# Fitting a minibinder to the ribonuclease P protein

How does a small helical protein grip a surface that mixes positive charge with exposed hydrophobic side chains? That is the problem posed by this site on the ribonuclease P protein component from Betaproteobacteria, where lysines and arginines lie beside isoleucines and phenylalanines.

Target sequence: MPKSHRLRKANEFSSVIQFKCSASSEFLQIFAKPNNLAHSRLGLIVASKIEQLAAKRNRVKRLLRELFREQQRDLAGLDMVVRLRRPVIRDDSSRMIDEARALMLQLQRCCG

Starting binder, 69 residues: DEEEELEEAEERFKRLMKRAYERYRKSKDFDALFDEVFNEVEKMDLSEDEFDLFIELFFDLLEYIERNR

Co-folded model of the target and the binder:
Amino acid sequence: MPKSHRLRKANEFSSVIQFKCSASSEFLQIFAKPNNLAHSRLGLIVASKIEQLAAKRNRVKRLLRELFREQQRDLAGLDMVVRLRRPVIRDDSSRMIDEARALMLQLQRCCG
Amino acid sequence: DEEEELEEAEERFKRLMKRAYERYRKSKDFDALFDEVFNEVEKMDLSEDEFDLFIELFFDLLEYIERNR
Repeated sequence: MPKSHRLRKANEFSSVIQFKCSASSEFLQIFAKPNNLAHSRLGLIVASKIEQLAAKRNRVKRLLRELFREQQRDLAGLDMVVRLRRPVIRDDSSRMIDEARALMLQLQRCCG
Repeated sequence: DEEEELEEAEERFKRLMKRAYERYRKSKDFDALFDEVFNEVEKMDLSEDEFDLFIELFFDLLEYIERNR
């Protein structure tokens, strides 16, 4: 995923969160805000307090970035922040990804 | 080590949250709370894990504010 498609600055995350357009699932919370770009941008929050093993945090981030890359054209014009709410145990990865896909679609309809 | 560095970062973030909350109690300006906290964090050279920890602590603060009206 190109760096121009990532939220990197604290104020970029703050701007999306303050917009107050969000949806939640068992594993995830996603915030969204319209941008003025021809593409979408992604910020990820996978905190050590939620998932203590760094390798597992990195795996979750990789899975979500891959999903976002696949969904990029459908999400054009939105900045999104995806926050992990609970640990993703062994067999839950596909369920987490299904939740992310559903939430992204929901927010596209509401904020897009 | 990484766990000790995150614990040190956590204490830094908690102090920031406390100062910001004390100002928020006086001002009641929610947007100023966001600006103060995130502008300070922007000045820190945080790792990705430290930033994620910061965000979770900030959500804890927001929940505390909502519960205490």

All structures and binding outcomes here are computed, with none measured in the lab. Each variant is built on and compared with the baseline, the best design up to that point.

## F59Q

Q: Should F59Q go into the next round of design?

A: No; it is predicted to undermine binding severely. In the binder's third helix, Phe59 rests against the target's Ile17, Phe31 and Arg83. With glutamine, the model cannot place the binder reliably, so the new contacts are unknown. A polar amide probably suits this largely hydrophobic patch poorly. The edit is dropped.

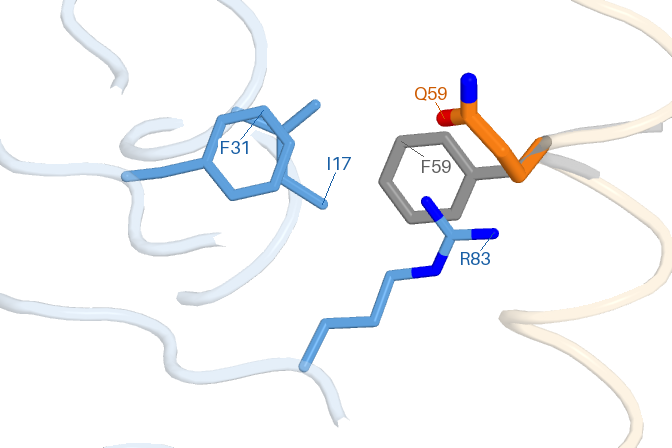
F59Q, laid onto the earlier design's pose, near Ile17, Phe31 and Arg83, with the old side chain gray, the new one orange and target residues blue. In every panel, a dashed line is a polar contact in that particular model; some don't hold up in repeat predictions, and the text doesn't count them.

## F30E

Q: Does the F30E variant outperform the baseline at binding?

A: Yes, it is predicted to outperform it. Phe30, in the binder's second helix, has no consistent partner on the target, whereas Glu30 forms a salt bridge with the target's Lys20. That added charge pair plausibly explains the gain. F30E joins the baseline.

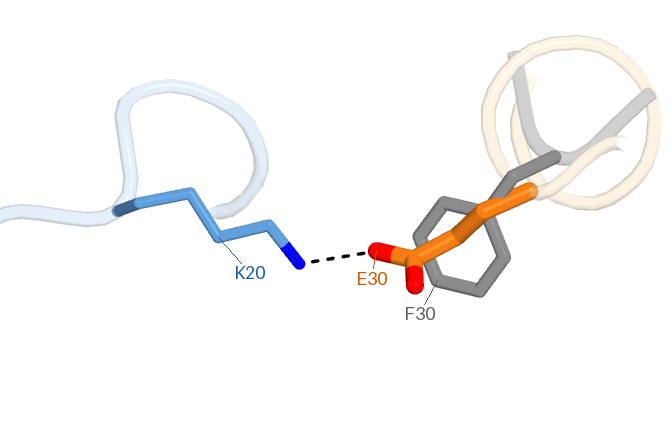
F30E beside the target's Lys20.

## F38H

Q: Does F38H represent an improvement in binding?

A: No, it is a large predicted regression and is discarded. Phe38, in the second helix, lies against the target's Ala10 and Ser14. Histidine touches Ala10 and Asn11 and hydrogen-bonds to Ser14, but the surrounding interface shifts. Binder residues 51 and 55 gain contacts, while Glu30 loses the target's Lys20 and Phe34 loses Ile17. A hydrogen bond seems a poor substitute for the larger, nonpolar ring.

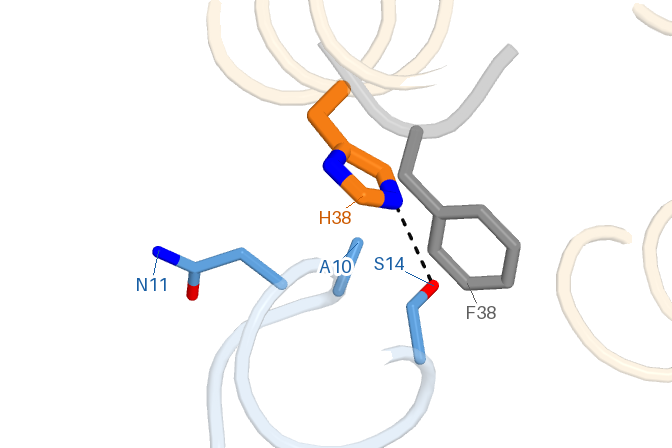
F38H with the target's Ala10, Asn11 and Ser14.

## F59L

Q: Does F59L cost anything in binding?

A: No, it gains predicted binding. Leucine keeps phenylalanine's contacts with the target's Ile17, Phe31 and Arg83, and the binder's Ile55 now reaches Ile17 too. Given the glutamine result, the patch appears to need hydrophobicity without requiring a ring, and the smaller leucine may fit more comfortably. F59L is carried forward.

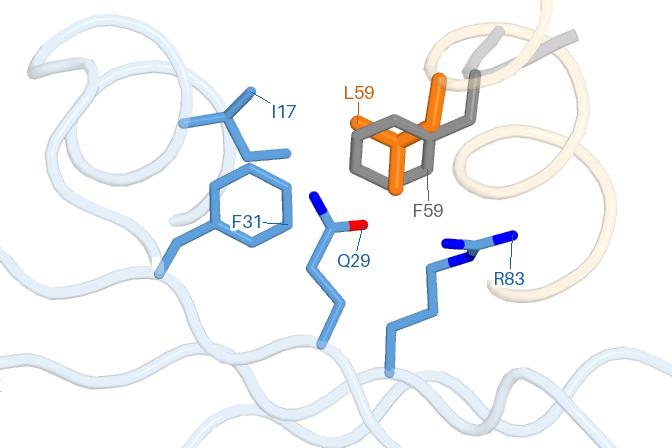
F59L among the target's Ile17, Gln29, Phe31 and Arg83.

## L6M + E30D + D52T

Q: Does L6M + E30D + D52T impair binding?

A: Yes, predicted binding is impaired, and the baseline stands. Binder residue 6, in the first helix, gives up only a glancing contact with the target's Ser48, and Asp30 still pairs with Lys20.

More changes in the third helix. Asp52 lies against the target's Ile45 and Val46, hydrogen-bonds to the Val46 backbone and pairs with Lys61; threonine touches only Ala47. The binder's Glu48 and Asp49 also lose bridges to Arg65 and Arg57, respectively. D52T is the natural suspect, though this variant cannot isolate it.

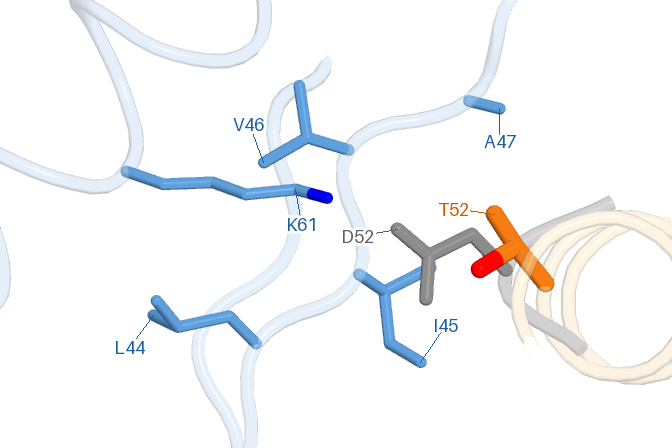
D52T near the target's Leu44 through Ala47 and Lys61.

## L57Q

Q: If L57Q were made, would binding suffer?

A: No, it is expected to hold steady. Leu57, in the third helix, only grazes the target's Lys49, and glutamine makes no lasting contact. The binder's Glu63 and Asp60 gain bridges to Arg83, without net benefit. Position 57 looks peripheral, and leucine stays.

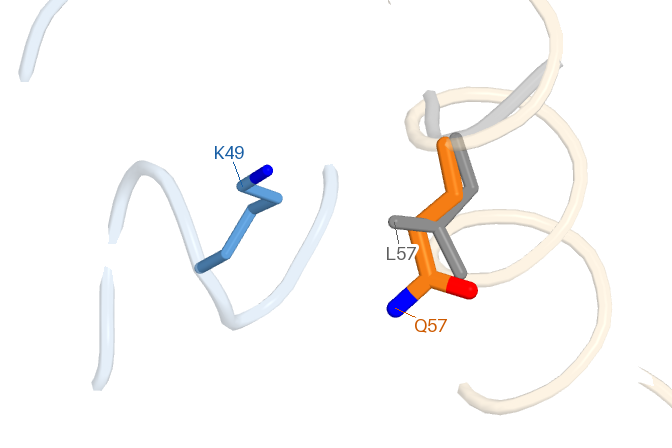
L57Q near the target's Lys49.

## D31L

Q: Is D31L worth taking into the next round?

A: It is optional, since predicted binding seems unaffected, and it is left out. Asp31, in the second helix, hydrogen-bonds to the target's Gln18. Leucine cannot make that bond and merely brushes Gln18, suggesting the bond contributes little.

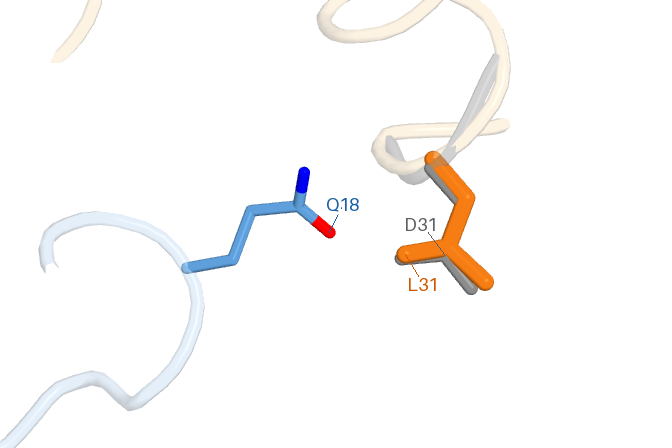
D31L next to the target's Gln18.

## D49Y

Q: Does the D49Y variant bind better than the baseline?

A: No, it underperforms badly in the prediction. Asp49, in the third helix, forms a salt bridge with the target's Arg57. Tyrosine lies against that arginine but cannot balance its charge. Further away, the binder's Leu59 loses Arg83, and Glu10 replaces Asp60 as the partner of Lys49. Lost charge, added bulk or both may be responsible. Asp49 is retained.

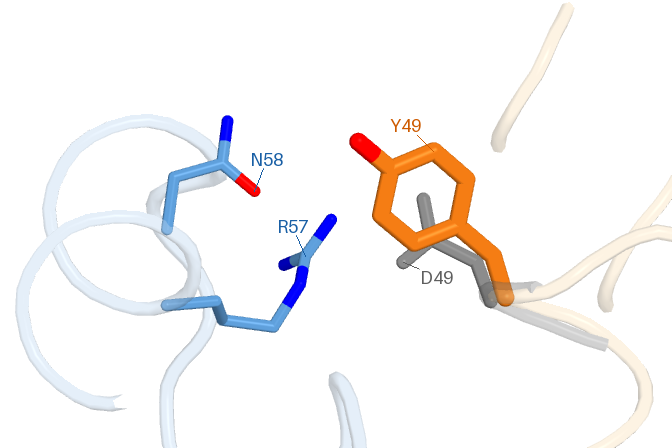
D49Y by the target's Arg57 and Asn58.

## D31S + E56T + Y64F

Q: Is D31S + E56T + Y64F an improvement in binding?

A: No; predicted binding is neither better nor worse, so none is kept. Ser31 loses the hydrogen bond to the target's Gln18, and binder residue 64 has no stable contact either way. Glu56, in the third helix, touches the target's Ala47, Lys49 and Ile50 and pairs with Arg83; threonine keeps only Ala47. The binder's Glu63 picks up Arg83, perhaps compensating, while Glu48 loses Arg65.

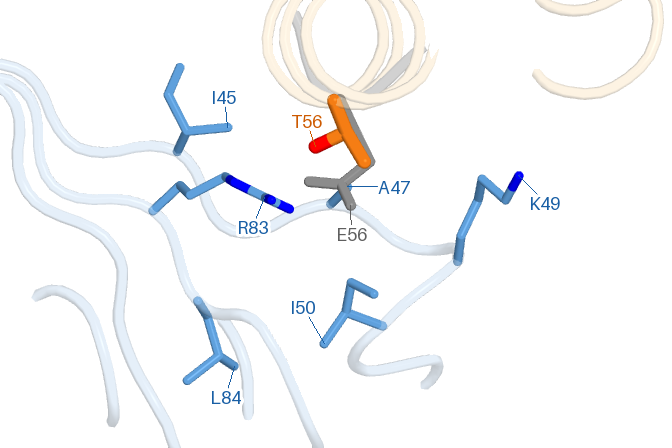
E56T with target residues including Ala47, Lys49, Ile50 and Arg83.

## D1S + K28G + D60E

Q: Does D1S + K28G + D60E cost any binding?

A: No, the model predicts a gain, and all three enter the baseline. Binder residues 1 and 28 lie in loops, with no regular target contact before or after. Glu60, in the third helix, keeps aspartate's bridge to the target's Lys49 using a longer side chain. The binder's Glu63 gains Arg83, and Ile55 loses Ile17. Both shifts also occur in variants with unchanged outcomes, so the contacts leave the gain unexplained, and no single edit earns the credit.

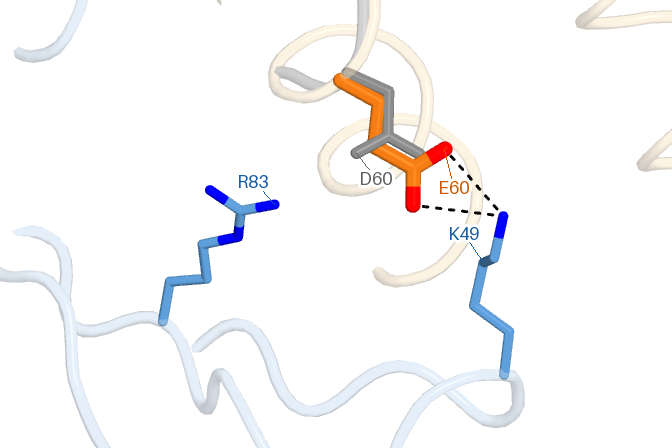
D60E with the target's Lys49 and Arg83.

## E56H

Q: Does E56H impair binding?

A: No; modelled binding is left intact. Histidine preserves the contacts with the target's Ala47, Lys49 and Ile50 but loses the bridge to Arg83. The binder's Glu63 still pairs with that arginine, which may make a second acid dispensable. With nothing gained overall, Glu56 stays.

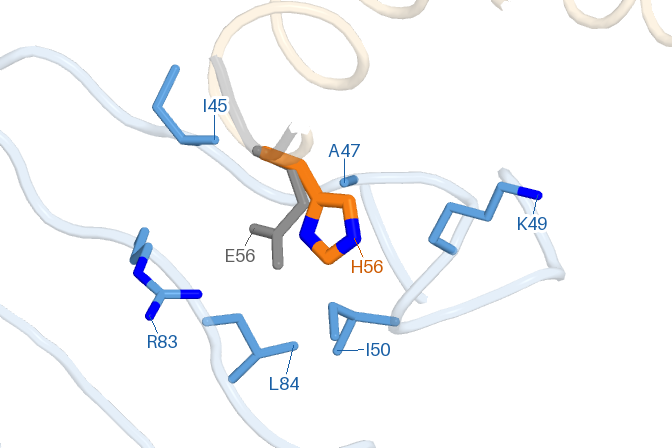
E56H with target residues including Ala47, Lys49, Ile50 and Arg83.

## E30R + F38H + L59A

Q: Would binding suffer with E30R + F38H + L59A?

A: Yes, it is predicted to suffer greatly, and the set is rejected. Arg30 abandons the bridge to the target's Lys20 and only skims Gln18. His38 again hydrogen-bonds to Ser14, while the binder's Phe34 loses Ile17. Ala59 scarcely reaches Ile17 and loses Phe31 and Arg83. Charge reversal and a shrunken hydrophobic anchor could both hurt, but F38H alone already causes a large predicted loss, so their shares are unknown.

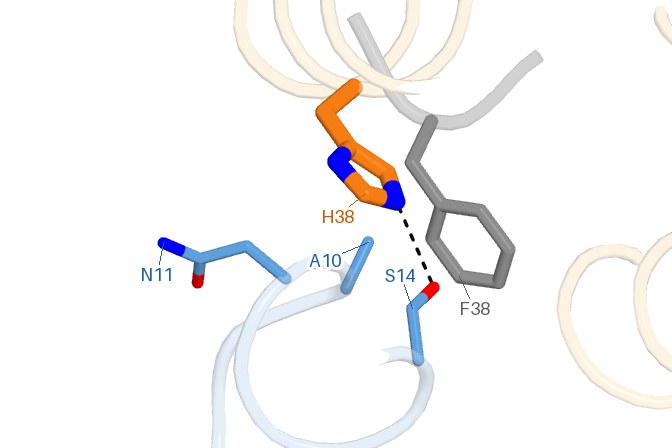
F38H, one edit of this variant, with the target's Ala10, Asn11 and Ser14.

## I55L

Q: Should I55L advance to the next round?

A: It is optional; predicted binding is about the same, and isoleucine stays. Ile55, in the third helix, contacts the target's Ile45. Leucine adds Phe13, but the binder's Phe51 and Asp52 lose Ile45. The hydrophobic packing seems redistributed with no net gain.

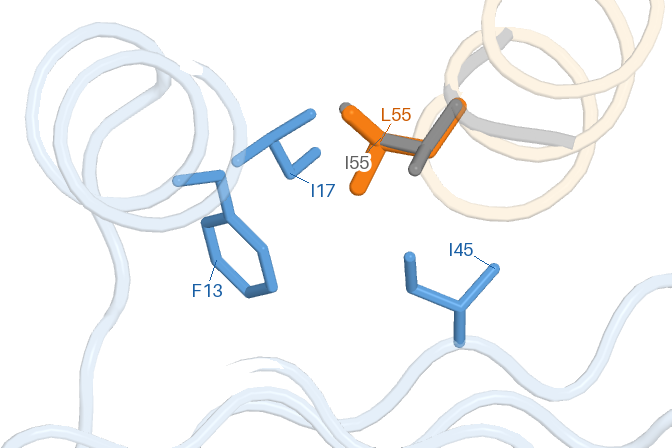
I55L among the target's Phe13, Ile17 and Ile45.

## E42S

Q: Does the E42S variant outperform the baseline?

A: No, they are predicted to perform alike. Glu42, in the second helix, hydrogen-bonds to the backbone of the target's Asn11, while the shorter serine finds no regular partner. That bond appears expendable, but the edit brings no benefit and is not adopted.

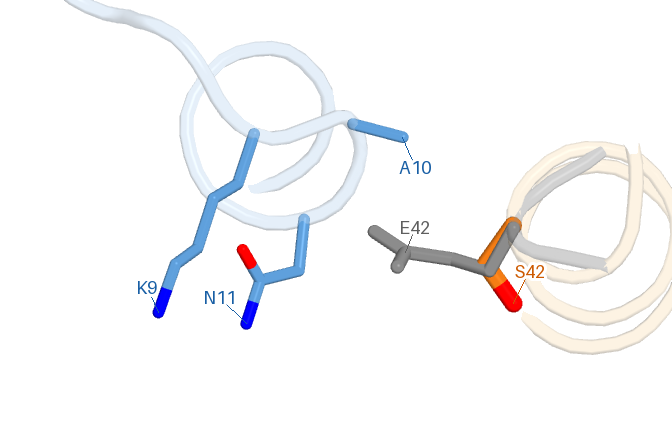
E42S near the target's Lys9, Ala10 and Asn11.

## D52V

Q: Does D52V represent an improvement in binding?

A: No, it is a predicted regression. Valine touches only the target's Ala47, losing aspartate's packing, Val46 backbone bond and Lys61 bridge. The neighboring bridges to Arg57 and Arg65 vanish too. This mirrors the threonine variant and now isolates position 52. Its carboxylate probably anchors this end of the helix, a job neither branched, uncharged residue can do. Asp52 remains.

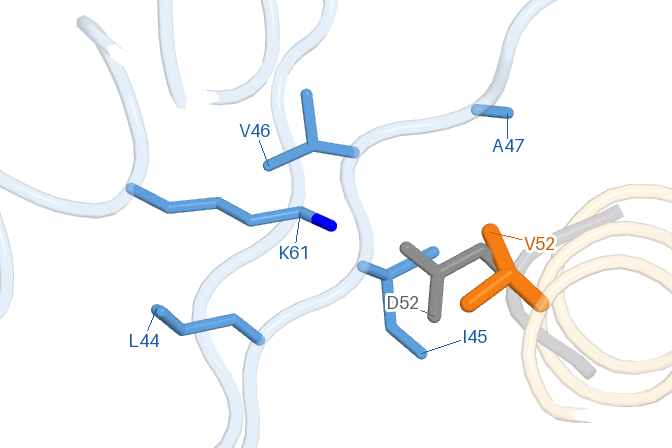
D52V near the target's Leu44 through Ala47 and Lys61.

## F34Y

Q: Does F34Y cost anything in binding?

A: No; predicted binding holds. Both rings, on the second helix, lie against the target's Ile17 and Gln18. The added hydroxyl seems tolerated but finds no new target partner, so the baseline keeps phenylalanine.

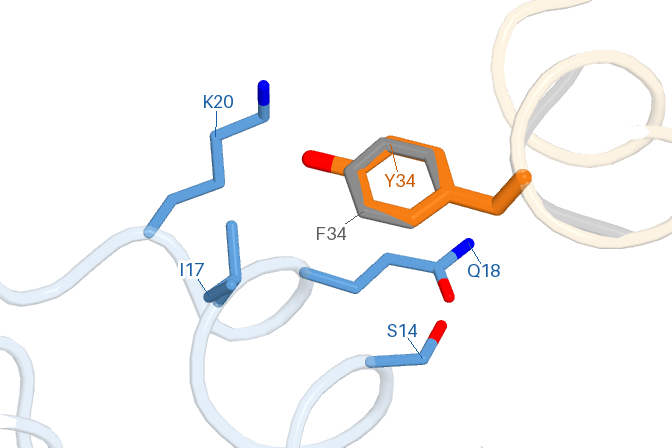
F34Y with the target's Ser14, Ile17, Gln18 and Lys20.

## What this target wants from a binder

The best design carries D1S + K28G + F30E + F59L + D60E. It is predicted to bind far better than the starting binder, with a confidently modelled interface.

Final sequence: SEEEELEEAEERFKRLMKRAYERYRKSGDEDALFDEVFNEVEKMDLSEDEFDLFIELFLELLEYIERNR

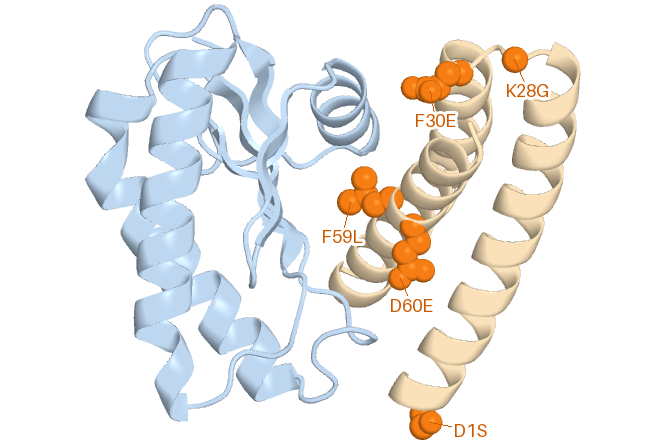
The final complex, with the target pale blue, the binder pale orange and side chains that differ from the start as orange spheres.

The predictions favor a hydrophobic center. Binder position 59 does best with leucine against the target's Ile17, Phe31 and Arg83, and position 38 favors phenylalanine over Ala10 and Ser14. Position 34 accepts phenylalanine or tyrosine, and 55 accepts isoleucine or leucine. Phe51, never varied, covers the target's Ala10, Phe13 and Ile45.

Around that center, they favor well-placed acids: the binder's Asp52 for the target's Val46 backbone and Lys61, Asp49 for Arg57, and Glu30 for Lys20. Glu48, Glu60 and Glu63 add salt bridges whose individual worth is untested. Binder positions 31, 42, 56 and 57 tolerate the substitutions tried.

The predictions argue against making positions 38 or 59 more polar, or removing the carboxylate at 49 or 52, even when the replacement makes a new contact of its own.